The target is a T9SS type A sorting domain-containing protein.

Target sequence: MAYATVKYSPIITGISENILNPEKYELEQNYPNPFNPSTIINYQLSMFSNVSLKVYDVLGQEVKTLVNENKPAGRYEVTFNGADFPSGVYFYRLVVSPSNPMESDVFTDVKRMVLIK

Starting nanobody (VHH) binder: DVQLVESGGGLVQAGGSLRVSCAASGRTSSTSVMGWFRQAPGKEREFVAAIFWKSGRTYYADSVKGRFTISRDSAKNTVYLQMNSLKPEDTAVYYCAASNDSNIDLLIRNPEYSYWGQGTQVTVSS

The two are predicted to dock like this:
């Protein structure tokens, strides 16, 4: 077992502009779509935020919570596994509340995805 | 906990190619992102490339883009770095890193929370 030395933060070079912290919050369309039984949802955070990412059916009922926690800025991937759910249309909704009150607008976005077993 | 073992380093002529590998073992099911870093003598550790484990989406330092390719083999729990058109400036110890966090930018910018391998030496002679 290797302990990371949590009190030491090495200086890392070689970071380019395409690796910089995202400039905006964003929710991407899932891929693959349609999917069977798993798909990947990418999102990004421009700052430390409280994040909710949930999946809903066509009746608006929540069927799964994928993310519900505070997260630092960056680019994220999450998997949705639809094996236990019937084929059909689903929606996933990202709600982001920045921790910094000066950046107080809540970001929300919803995308549609299609499970075909 | 994840153990990472790099291999494939060696001596190569400038303009040549080399492939290094990083085999992951232990609790690898939680690993979300992996990457390569390098450190030349007397210099700070430098980001080289990173990959999202599940999607295979990749990111590269500008200094290696177009010459290096990161890839993975999920059946073998192994990440690779194919290094082409090597230059003397690529001489370094190459380290593999892995993280359970699905934020690839944390691996790139804040790797202190990552698992690390022991490194493999790559020497490019002019």
């Amino acid at each position: 077992m290797a302990y990371a030395t949590v009190k030491y933060s090495p200086i890392i070079t070689g970071i380019s502009e395409n690796i910089l912290n995202p400039e905006k919050y964003e929710l991407e369309q899932n891929y693959p779509n349609p999917f069977n039984p798993s798909t990947i949802i990418n999102y990004q955070l421009s700052m430390f935020s409280n994040v909710s990412l949930k999946v809903y059916d066509v009746l608006g009922q929540e069927v799964k919570t994928l993310v519900n926690e505070n997260k630092p800025a960056g680019r994220y991937e999450v998997t949705f596994n639809g094996a236990d759910f019937p084929s059909g249309v689903y929606f996933y909704r990202l709600v982001v509340s920045p921790s910094n009150p000066m950046e107080s607008d809540v970001f929300t976005d919803v995308k549609r995805m299609v499970l075909i077993k | 906990d994840v153990q990472l073992v790099e291999s494939g380093g060696g001596l190569v002529q400038a303009g040549g190619s080399l492939r290094v590998s990083c085999a992951a073992s232990g609790r690898t099911s939680s690993t979300s992102v992996m990457g390569w870093f390098r450190q030349a003598p007397g210099k700070e550790r430098e980001f080289v490339a990173a990959i999202f484990w599940k999607s295979g989406r990749t990111y590269y330092a500008d200094s290696v883009k177009g010459r290096f390719t990161i890839s993975r083999d999920s059946a073998k729990n192994t990440v690779y770095l194919q290094m082409n058109s090597l230059k003397p400036e690529d001489t370094a110890v190459y380290y593999c890193a892995a993280s359970n966090d699905s934020n690839i930018d944390l691996l790139i910018r804040n790797p202190e929370y990552s698992y690390w391998g022991q490194g493999t030496q790559v020497t490019v002679s002019s």

All the structures and outcomes here are computed predictions, and none has been measured in the lab.

## Mutant 1: Arg109His/Glu112Gly

With Arg109His/Glu112Gly, the binder is predicted to grip the target far less tightly. In the binder's CDR3 loop, Arg109 hydrogen-bonds to target Asn21 and to the backbone of Ile19 and Leu20, while Glu112 only grazes target Tyr8. The mutant has no reliable modelled pose, perhaps because histidine lacks arginine's reach. The starting design remains the running best.

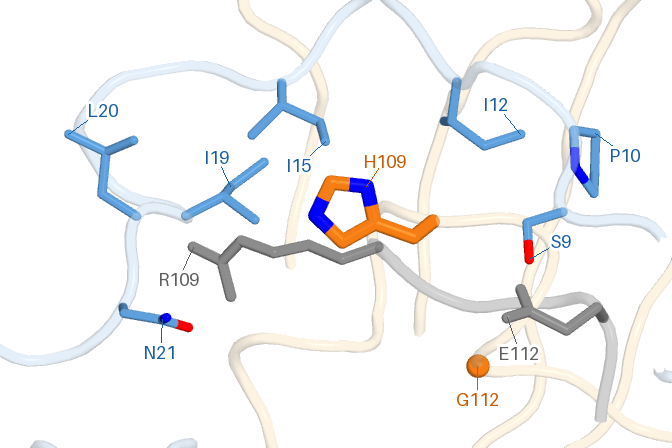
Arg109His/Glu112Gly overlaid on the earlier pose near target Ile19, Leu20 and Asn21, with old side chains gray, new ones orange and target residues blue. Here and below, any dashes link polar atoms that lie close in one sampled model; only those that persist from model to model count as bonds in the text.

## Mutant 2: Ser32Ala/Lys54Gly

Consider Ser32Ala/Lys54Gly. Relative to the running best, predicted affinity rises. Position 32, in CDR1, makes no lasting contact before or after, and position 54, in CDR2, only skims the surface around target Ile40. Nearby, binder Phe52 gains packing against target Arg75. Glycine may let CDR2 settle more comfortably, though neither mutation is tested alone. Both carry forward into the new running best.

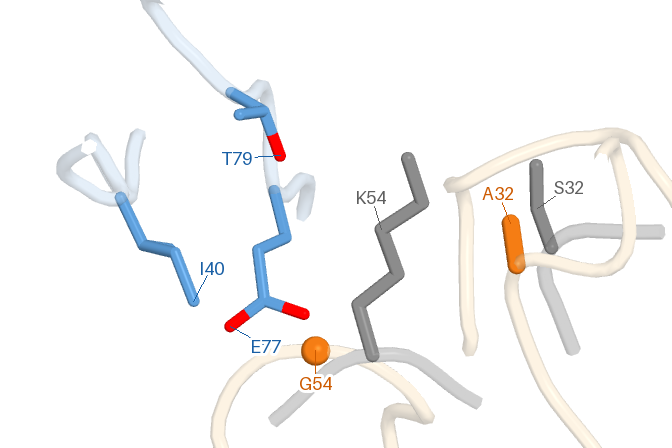
Ser32Ala/Lys54Gly, shown with target Ile40, Glu77 and Thr79.

## Mutant 3: Asn100Asp/Asp105Tyr/Leu107Phe

The binder with Asn100Asp/Asp105Tyr/Leu107Phe is predicted to fall far short of the running best. Of these CDR3 residues, only Asp105 steadily engages the target, resting on Gly74 and holding Arg75 through a salt bridge and a hydrogen bond to its backbone. Tyrosine cannot make that salt bridge, but without a credible bound structure the cause stays open.

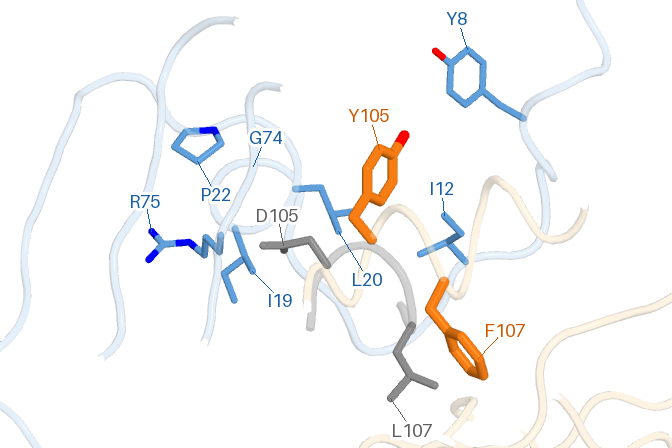
Asp105Tyr/Leu107Phe, shown with target Ile19, Gly74 and Arg75.

## Mutant 4: Gly54Val/Tyr59Trp

Against the running best, Gly54Val/Tyr59Trp is predicted to make a poorer binder. In CDR2, Val54 now packs against target Ile40, and Trp59 lies against target Arg75 as tyrosine did. However, binder Phe52 loses its contact with target Arg75, and binder Arg57 with target Asn42. The added bulk may push these neighbors out of place.

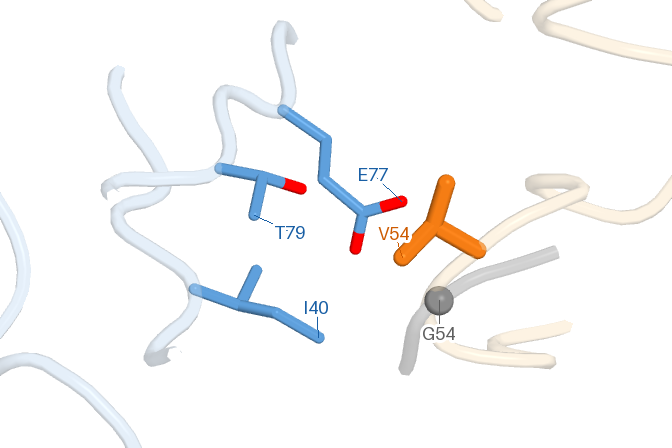
Gly54Val, shown with target Ile40, Glu77 and Thr79.

## Mutant 5: Ser99Thr/Asp105Tyr

The Ser99Thr/Asp105Tyr form performs much worse than the running best in the predictions, and no convincing complex emerges. Binder Ser99, in CDR3, has no regular target contact, so losing the salt bridge to target Arg75 is the more visible suspect. Threonine could also alter the loop's shape.

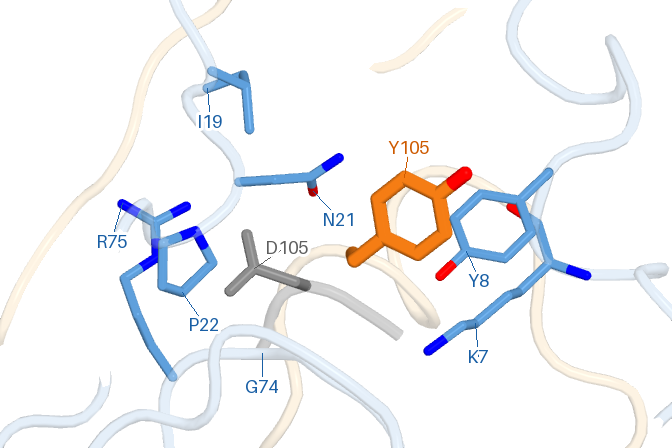
Asp105Tyr overlaid on the earlier pose, with target Pro22, Gly74 and Arg75.

## Mutant 6: Thr31Ile/Ser99Thr/Asp105Tyr

Following Thr31Ile/Ser99Thr/Asp105Tyr, the binder is expected to bind far more weakly than the running best. This repeats the previous pair and adds a CDR1 mutation at a residue with no consistent target contact. The addition brings no rescue, and the binding geometry is again uncertain.

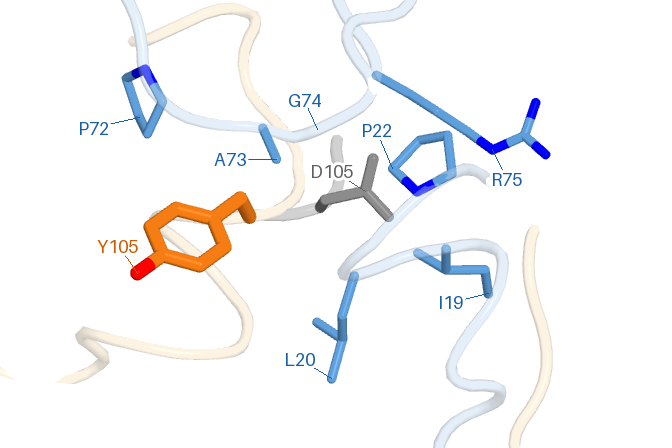
Asp105Tyr, shown with target Ile19, Gly74 and Arg75.

## Mutant 7: Phe52Tyr/Ile104Val

With Phe52Tyr/Ile104Val, the binder is expected to hold the target less tightly. Binder Phe52 lies across target Arg75, Tyr76 and Glu77. Tyrosine gains a hydrogen bond to the Arg75 backbone but keeps only the Glu77 packing. In CDR3, Val104 preserves the backbone pairing with target Arg75 and adds some packing there. Lost aromatic contact at position 52 seems the likelier cost.

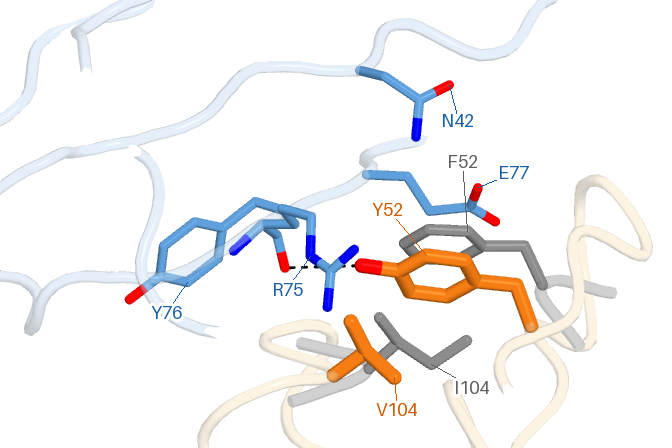
Phe52Tyr/Ile104Val, shown with target Arg75, Tyr76 and Glu77.

## Mutant 8: Trp53Arg/Arg109Trp/Glu112Met

Take Trp53Arg/Arg109Trp/Glu112Met. Computed affinity drops sharply from the running best, and the mutant cannot be placed reliably. Binder Trp53 and Glu112 have no stable target partners in the running best, whereas Arg109 hydrogen-bonds to target Asn21. A rigid tryptophan may be a poor substitute for that flexible, polar side chain.

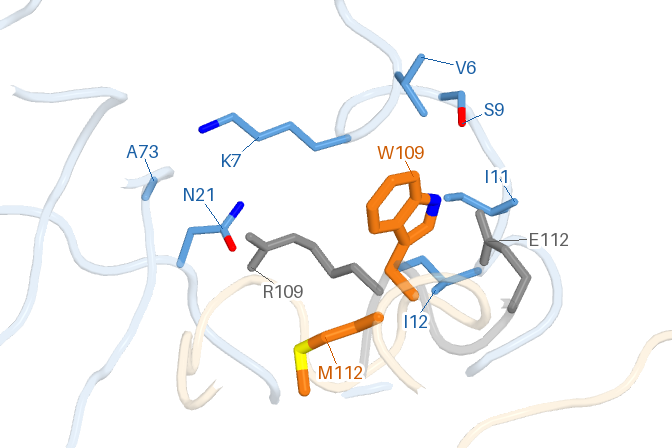
Arg109Trp/Glu112Met overlaid on the earlier pose, with target Ile12, Asn21 and Ala73.

## Mutant 9: Asn103Lys/Arg109Thr

The binder with Asn103Lys/Arg109Thr is predicted to trail the running best by a wide margin. Asn103, in CDR3, nestles against target Gly74 and Tyr76, hydrogen-bonding to Tyr76 and the Ala73 backbone. Lysine is probably too long for that niche, and Thr109 may be too short to reach target Asn21. There is no trustworthy pose to check either idea.

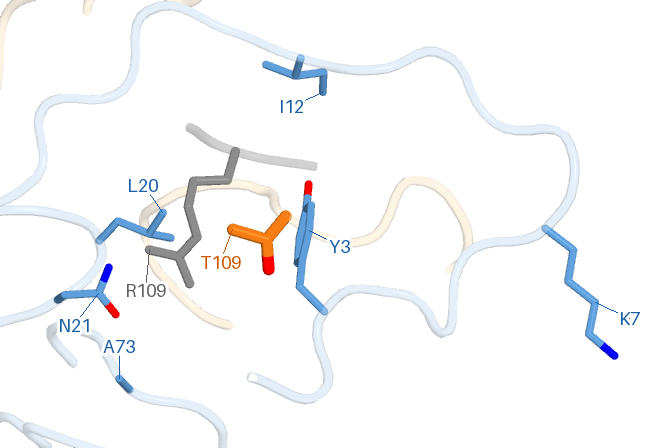
Arg109Thr, shown with target Leu20, Asn21 and Ala73.

## Mutant 10: Gly54Glu/Ile104Phe/Asp105Glu

Against the running best, Gly54Glu/Ile104Phe/Asp105Glu is predicted to leave a much poorer binder. Glu54 stays peripheral, and Glu105 keeps the salt bridge to target Arg75. Phe104 contacts target Ile15 and Ile19 but gives up the backbone pairing with Arg75. Binder Phe47 also loses target Ile19, and binder Phe52 loses target Arg75 and Tyr76. The new hydrophobic contacts apparently cannot repay that disruption.

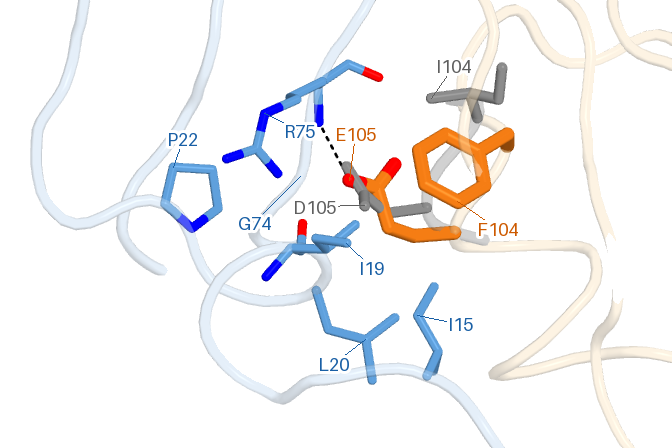
Ile104Phe/Asp105Glu, shown with target Ile15, Ile19 and Arg75.

## Mutant 11: Arg57Asn/Tyr59Glu/Arg109Gln

The Arg57Asn/Tyr59Glu/Arg109Gln form is predicted to fare far worse than the running best, with no well-defined binding mode. It removes the binder's Arg57 salt bridge to target Glu28, the Tyr59 ring that rests on target Arg75, and the arginine that bonds to target Asn21. Any of these losses could matter.

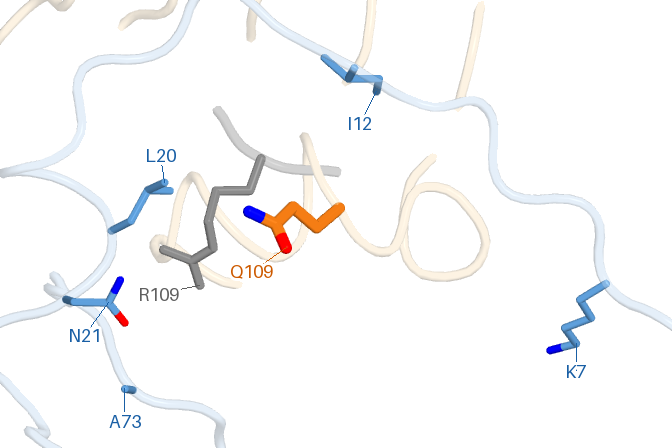
Arg109Gln, shown with target Leu20, Asn21 and Ala73.

## Mutant 12: Asp105Tyr/Leu107Phe/Tyr113Asp

Following Asp105Tyr/Leu107Phe/Tyr113Asp, the binder is predicted to bind more strongly, and this mutant becomes the running best. The pose shifts, and position 105 trades its salt bridge for a broader footprint. Tyr105 hydrogen-bonds to target Asn18, Gln44 and Arg75, and packs against Asn18, Ile19, Pro22, Gly74 and Arg75. A ring tipped with a hydroxyl plausibly suits this partly polar, partly greasy patch.

Binder framework residue Asp62 also gains a backbone pairing with target Gly14. In exchange, some packing is lost, including binder Phe47 against target Ile19, and binder Arg57 comes close to the like-charged target Arg75.

Tyr105 cannot take sole credit, since it also appears in mutants 3, 5 and 6. Mutant 3 differs only in carrying Asn100Asp instead of Tyr113Asp. Neither Phe107 nor Asp113 steadily touches the target, so contacts do not explain the difference, though an effect on CDR3 shape might.

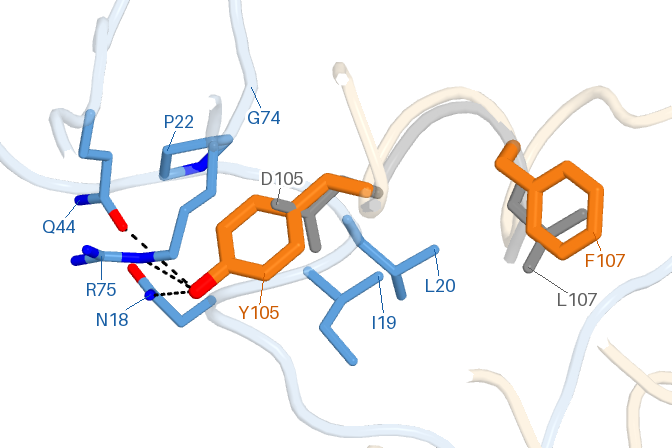
Asp105Tyr/Leu107Phe, shown with target Asn18, Ile19, Pro22, Gln44 and Arg75.

## Mutant 13: Ser102Gly/Tyr105Asp/Glu112Gly

With Ser102Gly/Tyr105Asp/Glu112Gly, predicted binding is weaker than in the new running best. In CDR3, Gly102 still bonds to the backbone of target Glu77, and position 112 remains marginal. The binder shifts, and Asp105 recovers the salt bridge to target Arg75 but loses Asn18, Ile19, Pro22 and Gln44. In this background, tyrosine's wider reach appears to be worth more than the charge pair.

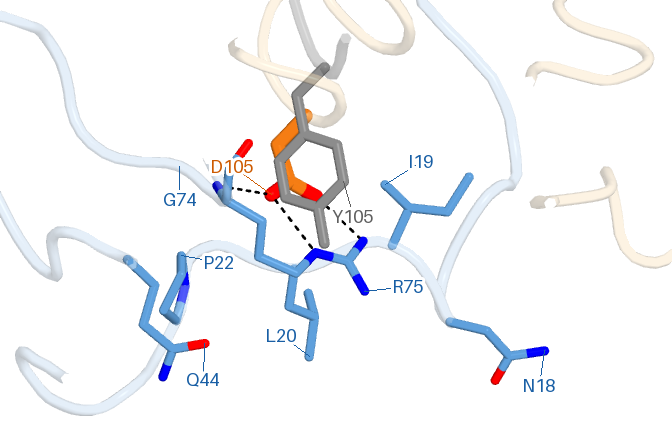
Tyr105Asp, shown with target Asn18, Gln44 and Arg75.

## Mutant 14: Ser55Arg/Tyr105Trp/Ile108Thr

Consider Ser55Arg/Tyr105Trp/Ile108Thr. Modelled affinity falls far below that of the running best. In an altered pose, Arg55 in CDR2 gains a salt bridge to target Glu28, but Trp105 exchanges the tyrosine's whole network for contacts with target Leu20. Ile108 packs against target Ile15 and Ile19, whereas the smaller, polar Thr108 merely brushes Ile12 and Ile15. The CDR3 losses probably outweigh the gain.

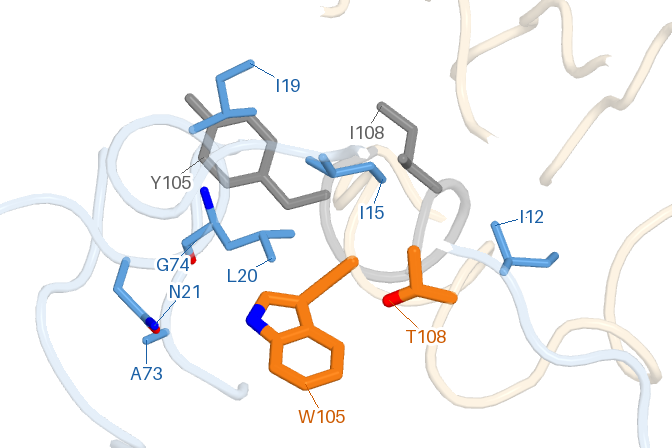
Tyr105Trp/Ile108Thr, shown with target Ile15, Ile19 and Leu20.

## Mutant 15: Asn103Ile/Ile104Glu/Glu112Phe

The binder with Asn103Ile/Ile104Glu/Glu112Phe is predicted to underperform the running best badly, and its placement is unresolved. Isoleucine cannot reproduce the side-chain hydrogen bonding of binder Asn103 around target Ala73 to Tyr76. Glu104 might also disturb the backbone pairing with target Arg75, while position 112 has little contact to lose.

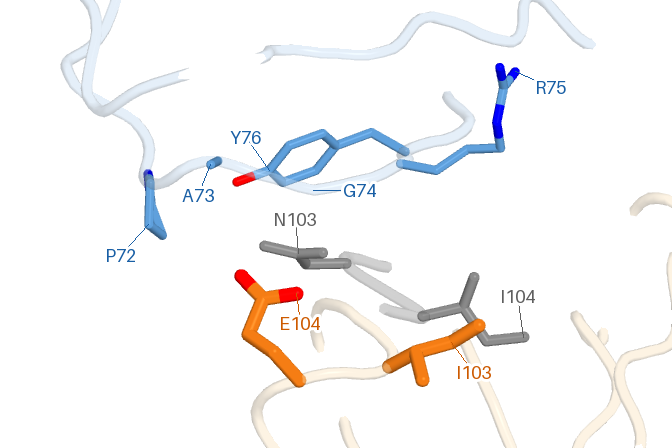
Asn103Ile/Ile104Glu overlaid on the earlier pose, with target Ala73, Gly74, Arg75 and Tyr76.

## Mutant 16: Ser102Asp/Ile104Phe/Arg109Leu

Against the running best, Ser102Asp/Ile104Phe/Arg109Leu is predicted to give a far weaker binder, without a dependable pose. Asp102 would put a negative charge near target Glu77. Leucine cannot supply the hydrogen bonds that Arg109 now donates to the target backbone at Ile19 and Ala73, and Phe104 may upset the backbone pairing, as suggested by mutant 10.

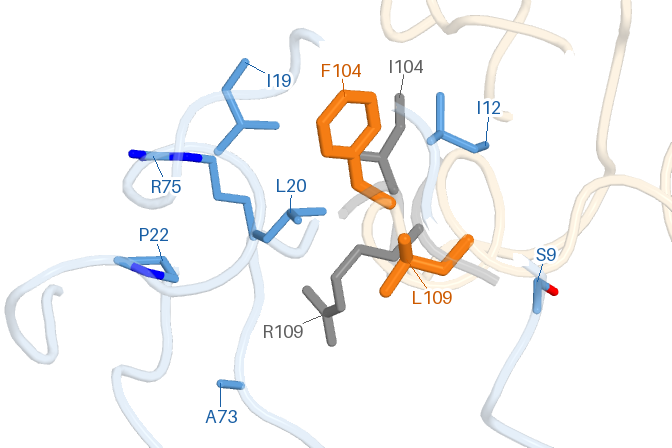
Ile104Phe/Arg109Leu, shown with target Ile19, Ala73 and Arg75.

## Mutant 17: Ser55Thr/Tyr59Leu/Ser102Tyr

The Ser55Thr/Tyr59Leu/Ser102Tyr form is computed to perform much worse than the running best. Binder Ser55 and Ser102 both hydrogen-bond to target Glu77, while Tyr59 now makes only glancing contact. Larger side chains may crowd the glutamate, although the modelled complex is too uncertain to confirm this.

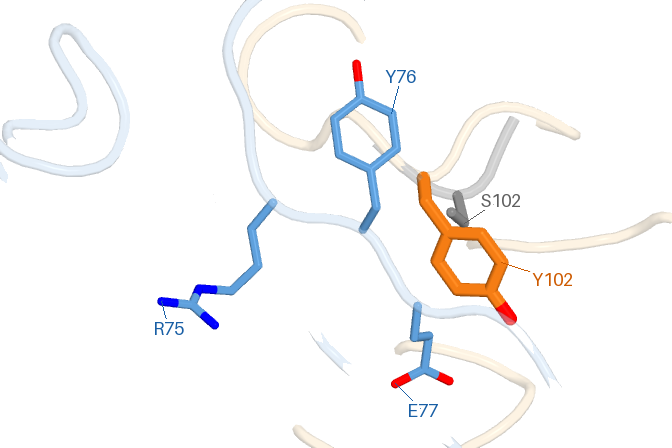
Ser102Tyr overlaid on the earlier pose, with target Arg75, Tyr76 and Glu77.

## Mutant 18: Phe52Asn/Asn103Val/Tyr105Met

Following Phe52Asn/Asn103Val/Tyr105Met, the binder is expected to bind far more weakly, and no clear bound arrangement appears. Gone are the Phe52 ring over target Arg75 to Glu77, the Asn103 amide beside target Tyr76, and the Tyr105 side chain that reaches target Asn18 and Gln44. The damage is plausibly shared among them.

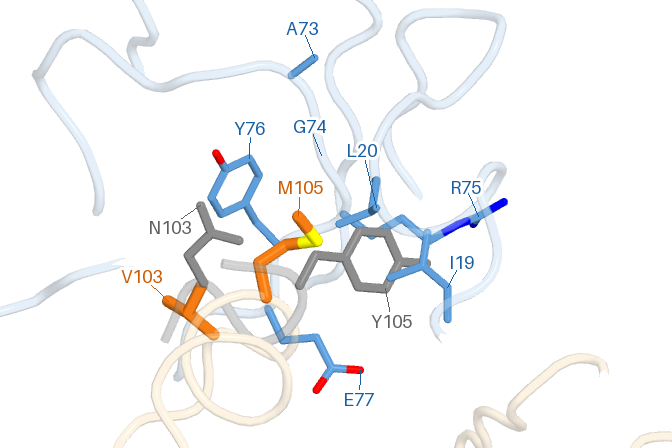
Asn103Val/Tyr105Met, shown with target Ile19, Gly74, Arg75 and Tyr76.

## What this target wants

The overall best is mutant 12, which carries Ser32Ala/Lys54Gly/Asp105Tyr/Leu107Phe/Tyr113Asp. It is predicted to bind far better than the starting design, with a confidently modelled interface.

Final sequence: DVQLVESGGGLVQAGGSLRVSCAASGRTSSTAVMGWFRQAPGKEREFVAAIFWGSGRTYYADSVKGRFTISRDSAKNTVYLQMNSLKPEDTAVYYCAASNDSNIYLFIRNPEDSYWGQGTQVTVSS

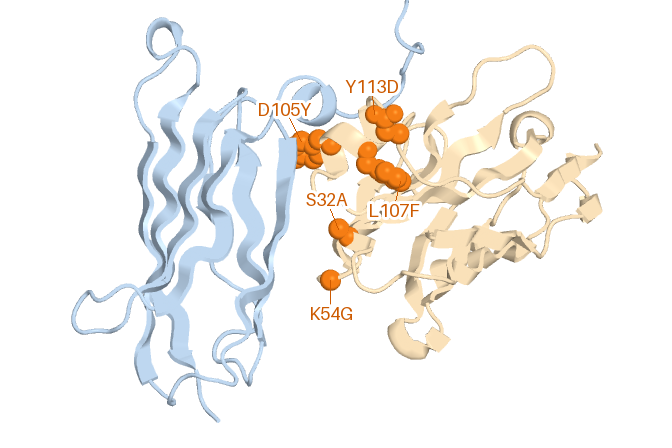
The final complex, with the target pale blue, the binder pale orange and side chains that differ from the start as orange spheres.

The predictions favor a binder that holds the target's Ala73 to Glu77 stretch with both CDR2 and CDR3. On the binder, that means phenylalanine at 52 for packing, small hydrogen-bonding serines at 55 and 102, asparagine at 103, and Ile104 pairing its backbone with target Arg75. Glycine at 54 appears to suit the loop, and Arg57 adds a salt bridge to target Glu28.

Around target Ile15 to Pro22, they favor hydrophobic packing from binder Phe47 and Ile108, and a long hydrogen-bond donor in Arg109. Binder Tyr105 links the two target regions, but comes out ahead only alongside Leu107Phe and Tyr113Asp.

The predictions disfavor mutants that replace Phe52, Asn103 or Arg109, add bulk at 54, 55, 102 or 104, or make 108 polar, though each of these changes comes bundled with others. They also caution against buying a new salt bridge or hydrophobic contact at the expense of the existing hydrogen bonds and aromatic packing.